Shaping a nanobody against a Linum tenue S-protein homolog

The starting design is a 115-residue nanobody (VHH) that lays its CDR3 loop across the strands of the target, an S-protein homolog from Linum tenue. Every structure and effect described here is predicted, and none rests on a binding measurement.

Target sequence: MGKQTTTTTTTIGSSPAAVEKVVEDGPPKPTRVTITNGLTSQLTVHCKSKDDDLGTKVLPNNASFSWHFTPSVFWNTLFFCSFDWEGNTGGLKRFDIYVEKRDLLRCLDCNWLINQSGPCLYNKEAKAYDKCYSFRS

Starting nanobody: QVQLQESGGGLVQAGGSLRLSCAASGSISSDYVLTWYRQAPGKQREWVATMQVGEPPTYASSVEGRFTLSRDNAKNTVYLQMNSLKPEDTAVYYCNLFQDFGRYWGQGTQVTVSS

Predicted starting complex, target first:
Amino acid sequence: MGKQTTTTTTTIGSSPAAVEKVVEDGPPKPTRVTITNGLTSQLTVHCKSKDDDLGTKVLPNNASFSWHFTPSVFWNTLFFCSFDWEGNTGGLKRFDIYVEKRDLLRCLDCNWLINQSGPCLYNKEAKAYDKCYSFRS
Amino acid sequence: QVQLQESGGGLVQAGGSLRLSCAASGSISSDYVLTWYRQAPGKQREWVATMQVGEPPTYASSVEGRFTLSRDNAKNTVYLQMNSLKPEDTAVYYCNLFQDFGRYWGQGTQVTVSS
């Protein structure tokens, strides 16, 4: 039986979902990132961090892919993605989908909609994907 | 570095069949997406079919039931079996590989379906 890094975090060599400092409010909740395909065509997306490769996903229109993690105690968690779709010109599109310094205090559920012009983050107060960014090439 | 080579195109009468191949060389990931596109003269390139490891293949509605993807992992080759060909299937067919934050294209192979 192989060691499962996520399940072995509780044996004292296995911490809860994160290597968390003792916090009187309880441990930080896991962060969830969701990518939804807002294109009319399928979206091919590959996301990874330094430690985790999430694999390539092919998302039909309106389909989603999500994962969860606990942000790093070193405040440096980064997930970056590349994107491609039918009709995409100018090479692969790239975006840092989770940047801890940017995102830690603004979403625990970070819901992104991917459009041709770029990713947009869901704003719960506006009930809309109104925080939009440009892709990098 | 990955290189793709399409083959198997040619001239065929309507109702006939062809099998296209996309052979990949170089460092091939176990987690890739290979997509067939086609482009007829004067038209935009259009999606035909997609193969992802671990998932059923998907097809454009205009070809579903007539075209079938398969692969031979020993040869790093994906095949597009095209049956019941129609004149509107006439195009240059391209394979595209997405892996490891890279996008790779073949040079294309011509398919011509005469009526």

Residues are numbered sequentially along each chain, without an antibody numbering scheme. In CDR3, Phe98 and Phe101 rest on the strands around the target's His46 and Ser82, while Arg103 forms a salt bridge with target Asp84. The nanobody's Asp31, Val33 and Gln52 meet target Thr56 and Val58, its Thr50 hydrogen-bonds to target Gln42, and its framework residues Tyr37 and Trp47 reach target Glu86.

Each candidate carries mutations in the nanobody and is compared with the current lead, the best design up to that point.

Problem: What does F98R, in CDR3, do to the starting design?

Solution: It underperforms in silico. Phe98 lies against target Thr44, His46, Thr56, Ser82, Asp84 and Leu92, whereas the arginine variant cannot be placed reliably. A flexible, charged side chain may be a poor substitute on this partly nonpolar patch, despite the nearby aspartate.

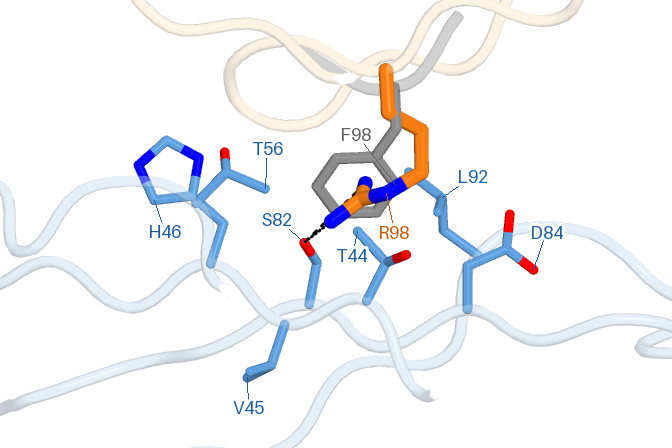
F98R near target Thr44, His46, Asp84 and Leu92, with the old side chain in gray, the new one in orange and target residues in blue. In every panel, a dashed line is a polar contact in that particular model; the text counts only contacts that most of the models share.

Problem: How does F101Q, further along CDR3, compare?

Solution: Computed binding goes up, and this candidate becomes the current lead. Phe101 only packed against the target, at His46, Cys47, Lys48, Phe80, Cys81 and Ser82. Gln101 keeps all but the cysteine contacts and hydrogen-bonds to the backbone of His46 and Phe80, while its own backbone bonds to His46 and Arg94. An amide can both donate and accept hydrogen bonds, which probably suits the exposed backbone of these strands.

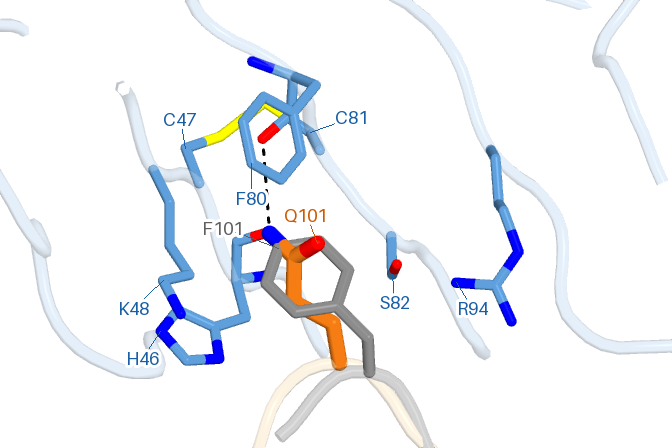
F101Q beside target His46, Lys48, Phe80, Ser82 and Arg94.

Problem: What follows from N96Y, F98I and G102P together in CDR3?

Solution: The trio is predicted to diminish binding sharply. In the current lead, Asn96 grazes target Asp84, Gly102 grazes Leu92, and Phe98 covers the patch around Thr44. No dependable pose emerges for the variant. Added bulk, a lost ring and a stiffer backbone arrive at once, so their effects cannot be separated.

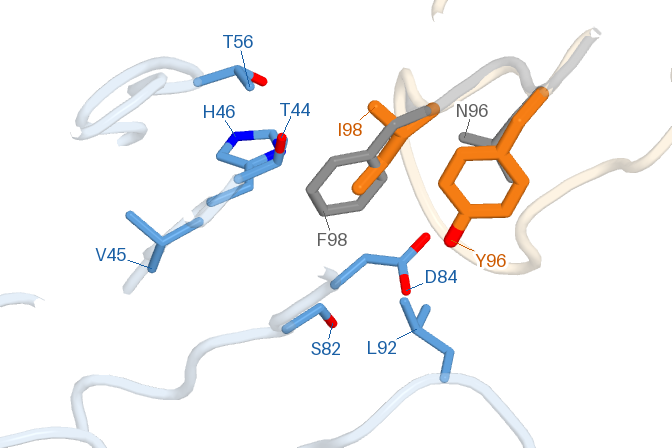
F98I and N96Y laid onto the earlier design's pose, near target Thr44, His46, Asp84 and Leu92.

Problem: How do G102S and R103K, neighbors in CDR3, fare?

Solution: The pair underperforms in silico. Ser102 brushes target Leu92 as glycine did. Lys103 retains arginine's salt bridge to Asp84 and its packing on Gly91 and Leu92, and adds a hydrogen bond to the Gly90 backbone. These contacts do not explain the decline.

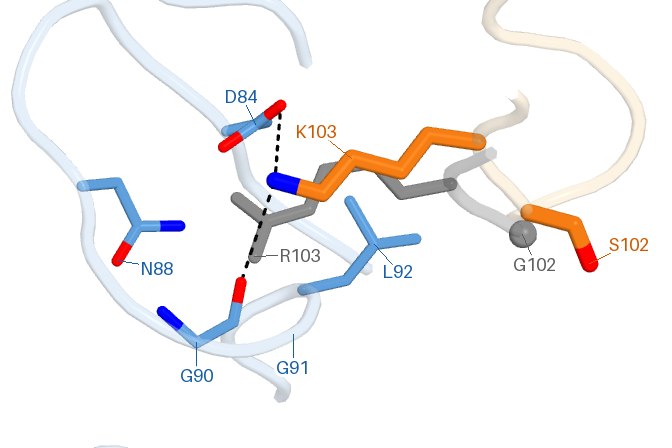
R103K and G102S near target Asp84, Gly90, Gly91 and Leu92.

Problem: What does F98I do on its own?

Solution: Computed binding goes down steeply. Phe98 spans target Thr44, Val45, His46, Thr56, Ser82 and Leu92, and with isoleucine the pose becomes uncertain. The smaller, branched side chain may cover too little of that surface in this version of the nanobody.

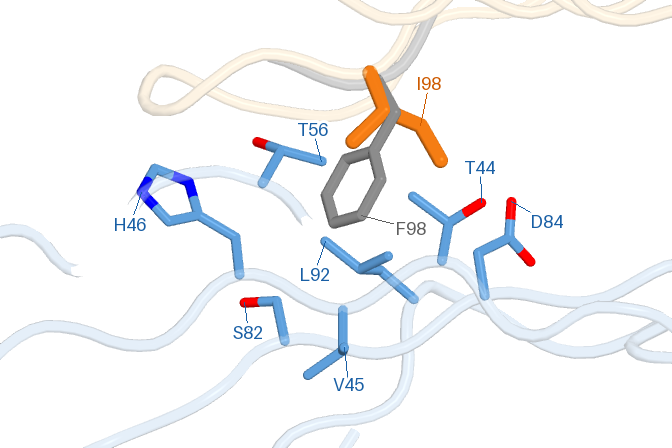
F98I laid onto the earlier design's pose, among target Thr44, His46, Thr56, Ser82 and Leu92.

Problem: What is the effect of D31H in CDR1 with Q52F in CDR2?

Solution: This candidate underperforms badly in silico. Asp31 and Gln52 both hydrogen-bond to the backbone of target Thr56, and Gln52 also leans on Val58. The variant has no trustworthy pose. Phenylalanine's side chain cannot form such a bond and histidine changes the geometry, so either mutation could be responsible.

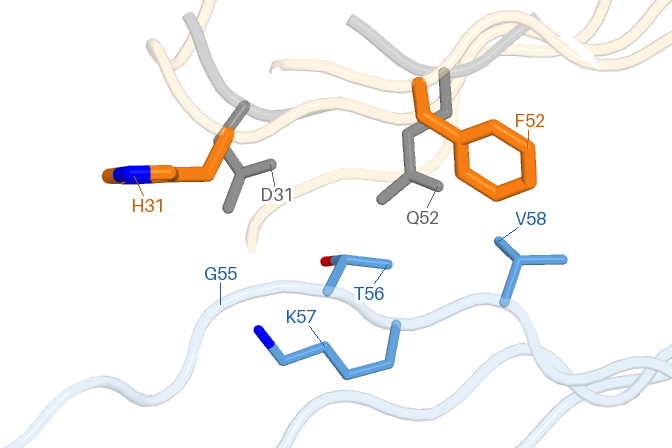
Q52F and D31H beside target Gly55, Thr56, Lys57 and Val58.

Problem: What happens with D31P in CDR1 plus F98T and Q101M in CDR3?

Solution: A large loss of binding is predicted, and the nanobody's placement is unresolved. Proline removes the side chain that bonds to target Thr56, threonine offers less surface to the Thr44 patch, and methionine lacks the amide that suits the His46 and Phe80 backbone. Any of these might contribute.

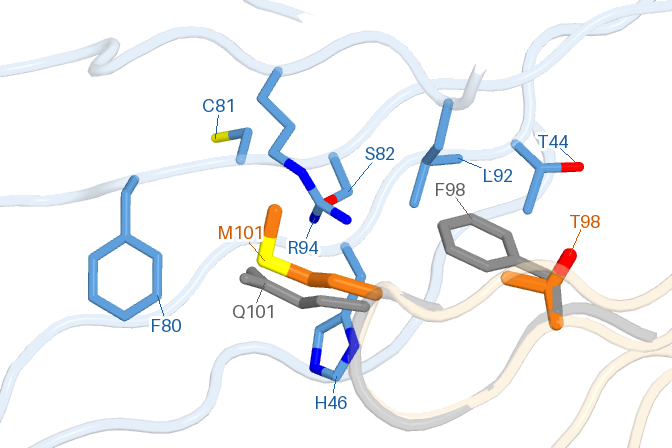
Q101M and F98T laid onto the earlier design's pose, near target Thr44, His46, Phe80 and Arg94.

Problem: How does the current lead respond to D31N in CDR1 with F98E and D100N in CDR3?

Solution: Computed binding goes down a long way. Beforehand, Asp31 bonds to target Thr56, Phe98 covers its patch and Asp100 just reaches His46; afterward, no pose is convincing. Placing glutamate near target Leu92 and the acidic Asp84 is a plausible cost, though it is not tested alone.

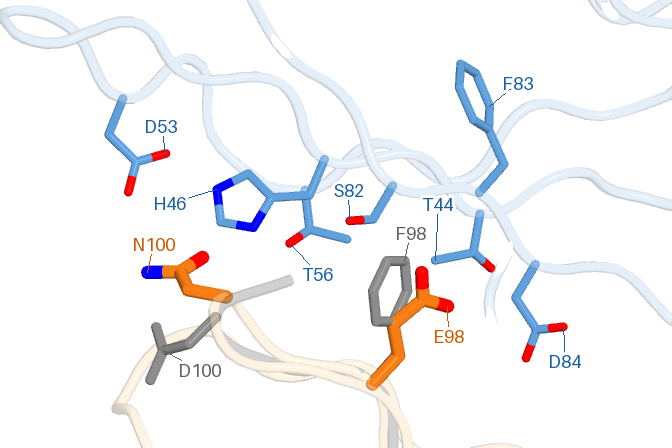
F98E and D100N laid onto the earlier design's pose, near target Thr44, His46, Asp53 and Asp84.

Problem: What does F98Y, which adds a hydroxyl to the CDR3 ring, change?

Solution: It is predicted to diminish binding greatly. Phenylalanine's fit between target Thr44, His46, Ser82 and Leu92 gives way to an uncertain pose. The hydroxyl may lack room or a hydrogen-bonding partner there.

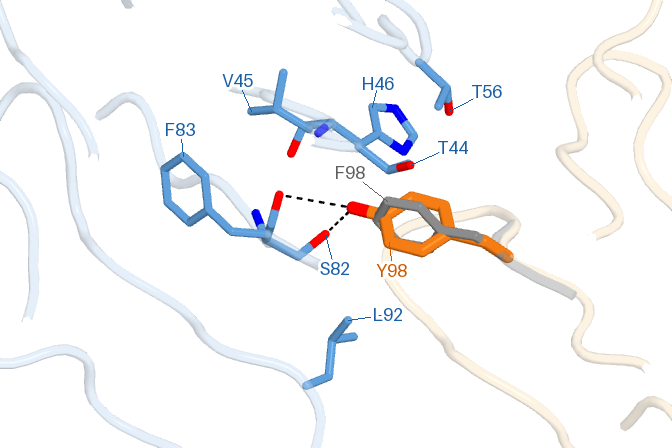
F98Y among target Thr44, His46, Ser82 and Leu92.

Problem: What comes of E55Q in CDR2 together with G102S in CDR3?

Solution: The pair outperforms the current lead in silico by a wide margin and takes its place. Position 55 has no lasting target contact before or after, and Ser102 still only skims Leu92. Elsewhere, the nanobody's Asp100 gains a salt bridge to target Lys48, while Arg103 loses its packing on Gly91. Removing a negative charge or adjusting the loop's shape could help indirectly, but neither mutation can be credited alone.

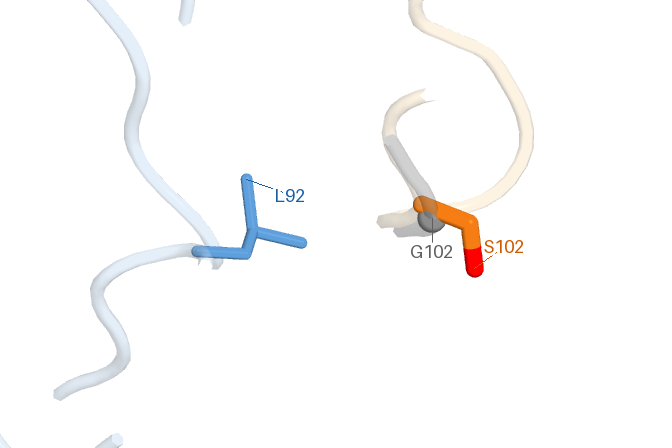
G102S beside target Leu92.

Problem: How do T35H in CDR1, T58S in CDR2 and S102Q in CDR3 perform together?

Solution: They underperform severely in silico. The two threonines lightly touch target Gln42, and Ser102 lightly touches Leu92. The variant cannot be positioned with confidence. Histidine and glutamine might crowd these margins, but the sparse original contacts leave the cause open.

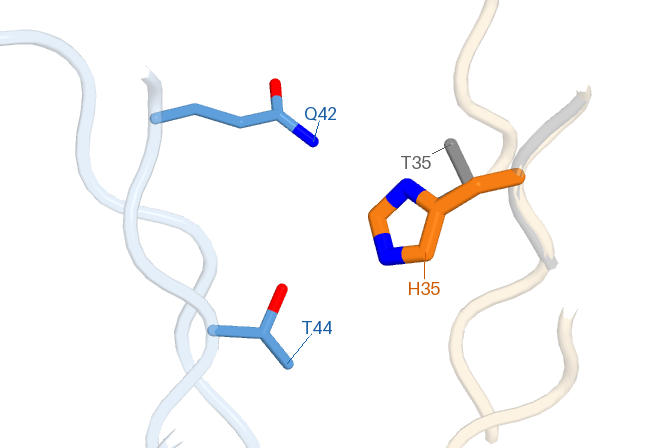
T35H laid onto the earlier design's pose, near target Gln42 and Thr44.

Problem: What does R103K in CDR3 do by itself?

Solution: Computed binding goes down substantially. Arg103 pairs with target Asp84, packs on Leu92 and hydrogen-bonds to the backbone of Asn88 and Gly90. Lysine adds packing on Gly91 and keeps all of this except the Gly90 bond, while the nanobody's Val33 loses touch with target Thr44. Arginine's broader, forked tip may hold this target loop better in the present setting.

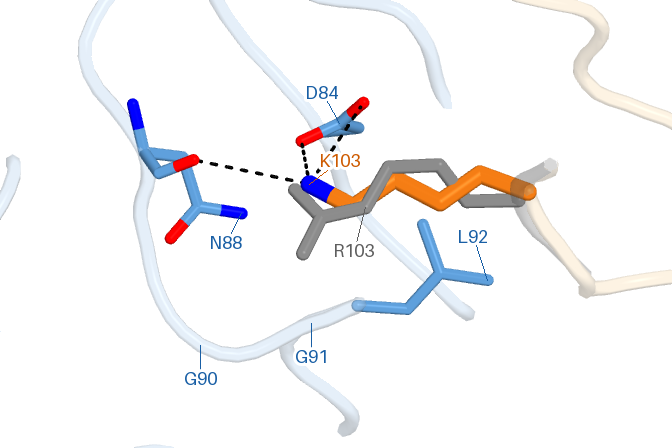
R103K beside target Asp84, Asn88, Gly90 and Leu92.

Problem: What is the result of N96L, at the base of CDR3?

Solution: It is predicted to diminish binding heavily. Leucine, like asparagine, scarcely meets target Asp84. The nanobody's Arg45 gains a bond to the Asn88 backbone and Arg103 gains packing on Gly91, but the Arg103 bond to Gly90 and the Val33 contact with Thr44 disappear. A nonpolar side chain beside an aspartate may shift the fit unfavorably.

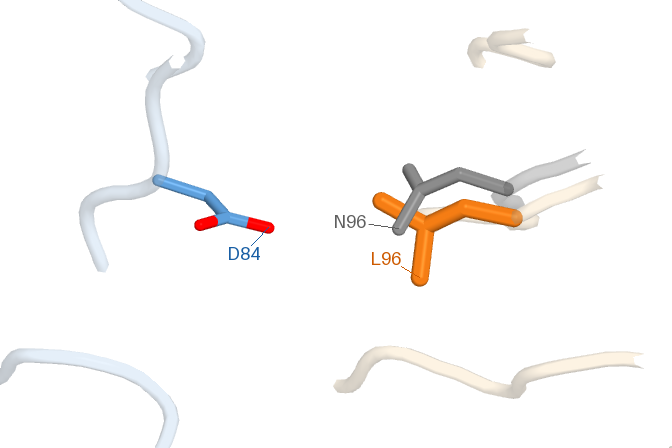
N96L beside target Asp84.

Problem: What happens when S29T in CDR1 accompanies R103K?

Solution: This candidate strongly underperforms in silico. Neither serine nor threonine at 29 holds a target contact. Lys103 keeps the Asp84 salt bridge but loses both backbone bonds, to target Asn88 and Gly90, and Val33 again leaves Thr44. The result resembles that of R103K alone.

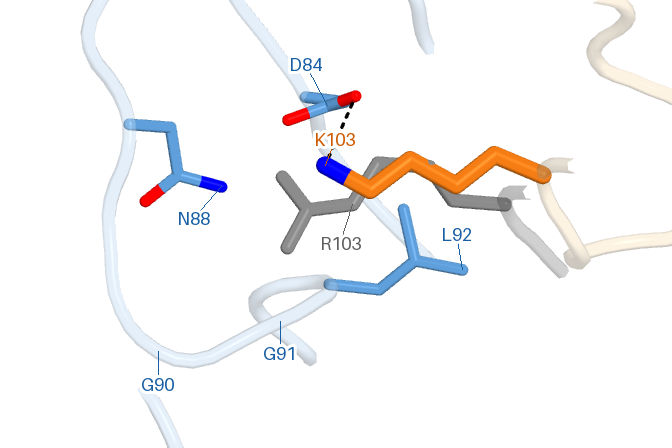
R103K near target Asp84, Asn88, Gly90 and Gly91.

Problem: What do S29T, F98I and R103K do in combination?

Solution: Together they are predicted to boost binding, and the candidate becomes the current lead. Thr29 stays off the target. Ile98 keeps phenylalanine's contacts with Thr44, Asp84 and Leu92 but gives up His46, Thr56 and Ser82. Lys103 keeps the Asp84 salt bridge and the Gly90 bond, adds Gly91 packing and loses the Asn88 bond. In the framework, Arg45 now bonds to the Asn88 backbone and Trp47 packs on Glu86, while Val33 loses Thr44 and the Gln101 backbone releases His46.

Only F98I separates this candidate from the previous one, so isoleucine helps here, although it hurt an earlier lead. Perhaps the smaller residue lets the nanobody settle toward the target's Glu86 loop when the other mutations are present.

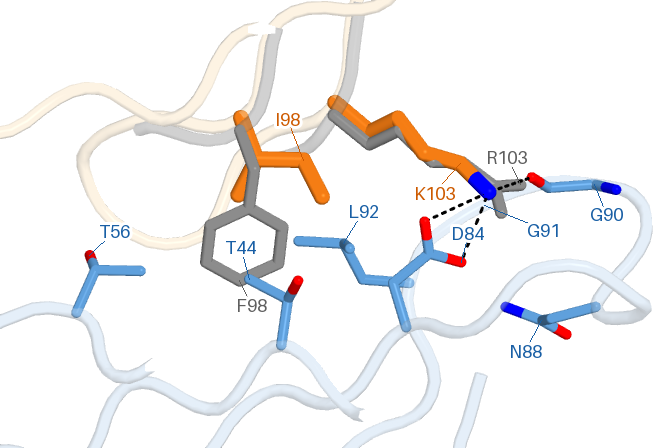
R103K and F98I near target Thr44, Asp84, Gly90 and Leu92.

This last candidate is the best overall. It carries S29T, E55Q, F98I, F101Q, G102S and R103K, has a confidently modelled interface, and far outperforms the starting design in silico.

Final nanobody: QVQLQESGGGLVQAGGSLRLSCAASGSITSDYVLTWYRQAPGKQREWVATMQVGQPPTYASSVEGRFTLSRDNAKNTVYLQMNSLKPEDTAVYYCNLIQDQSKYWGQGTQVTVSS

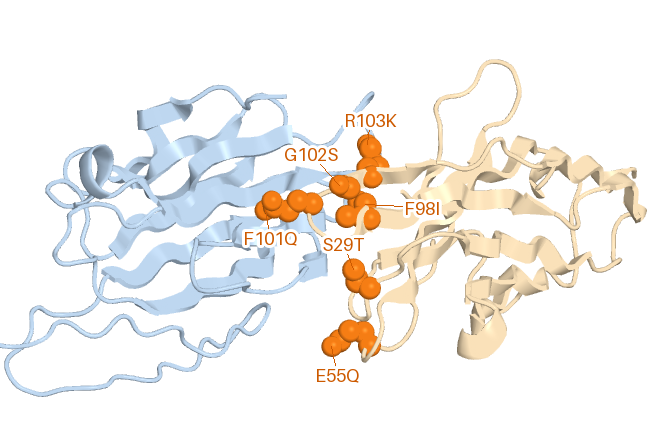
The final complex, with the target in pale blue, the nanobody in pale orange and the side chains that differ from the start as orange spheres.

The predictions favor an interface carried by CDR3. Nanobody position 101 prefers an amide that bonds to the backbone of target His46 and Phe80. Position 98 suits a nonpolar side chain against target Thr44 and Leu92, and position 103 a positive charge for target Asp84. Those two choices appear linked: phenylalanine does well with arginine, and isoleucine with lysine in the final background. The favored design also has Asp100 facing target Lys48, Gln55 together with Ser102, Asp31 and Gln52 bonding to the target's Thr56 backbone, and framework contacts at target Gln42, Glu86 and Asn88.

The predictions disfavor charged or hydroxyl-bearing residues at 98, leucine at 96, and replacing both Thr56 partners with rings. They also caution against judging a mutation outside the sequence that will carry it.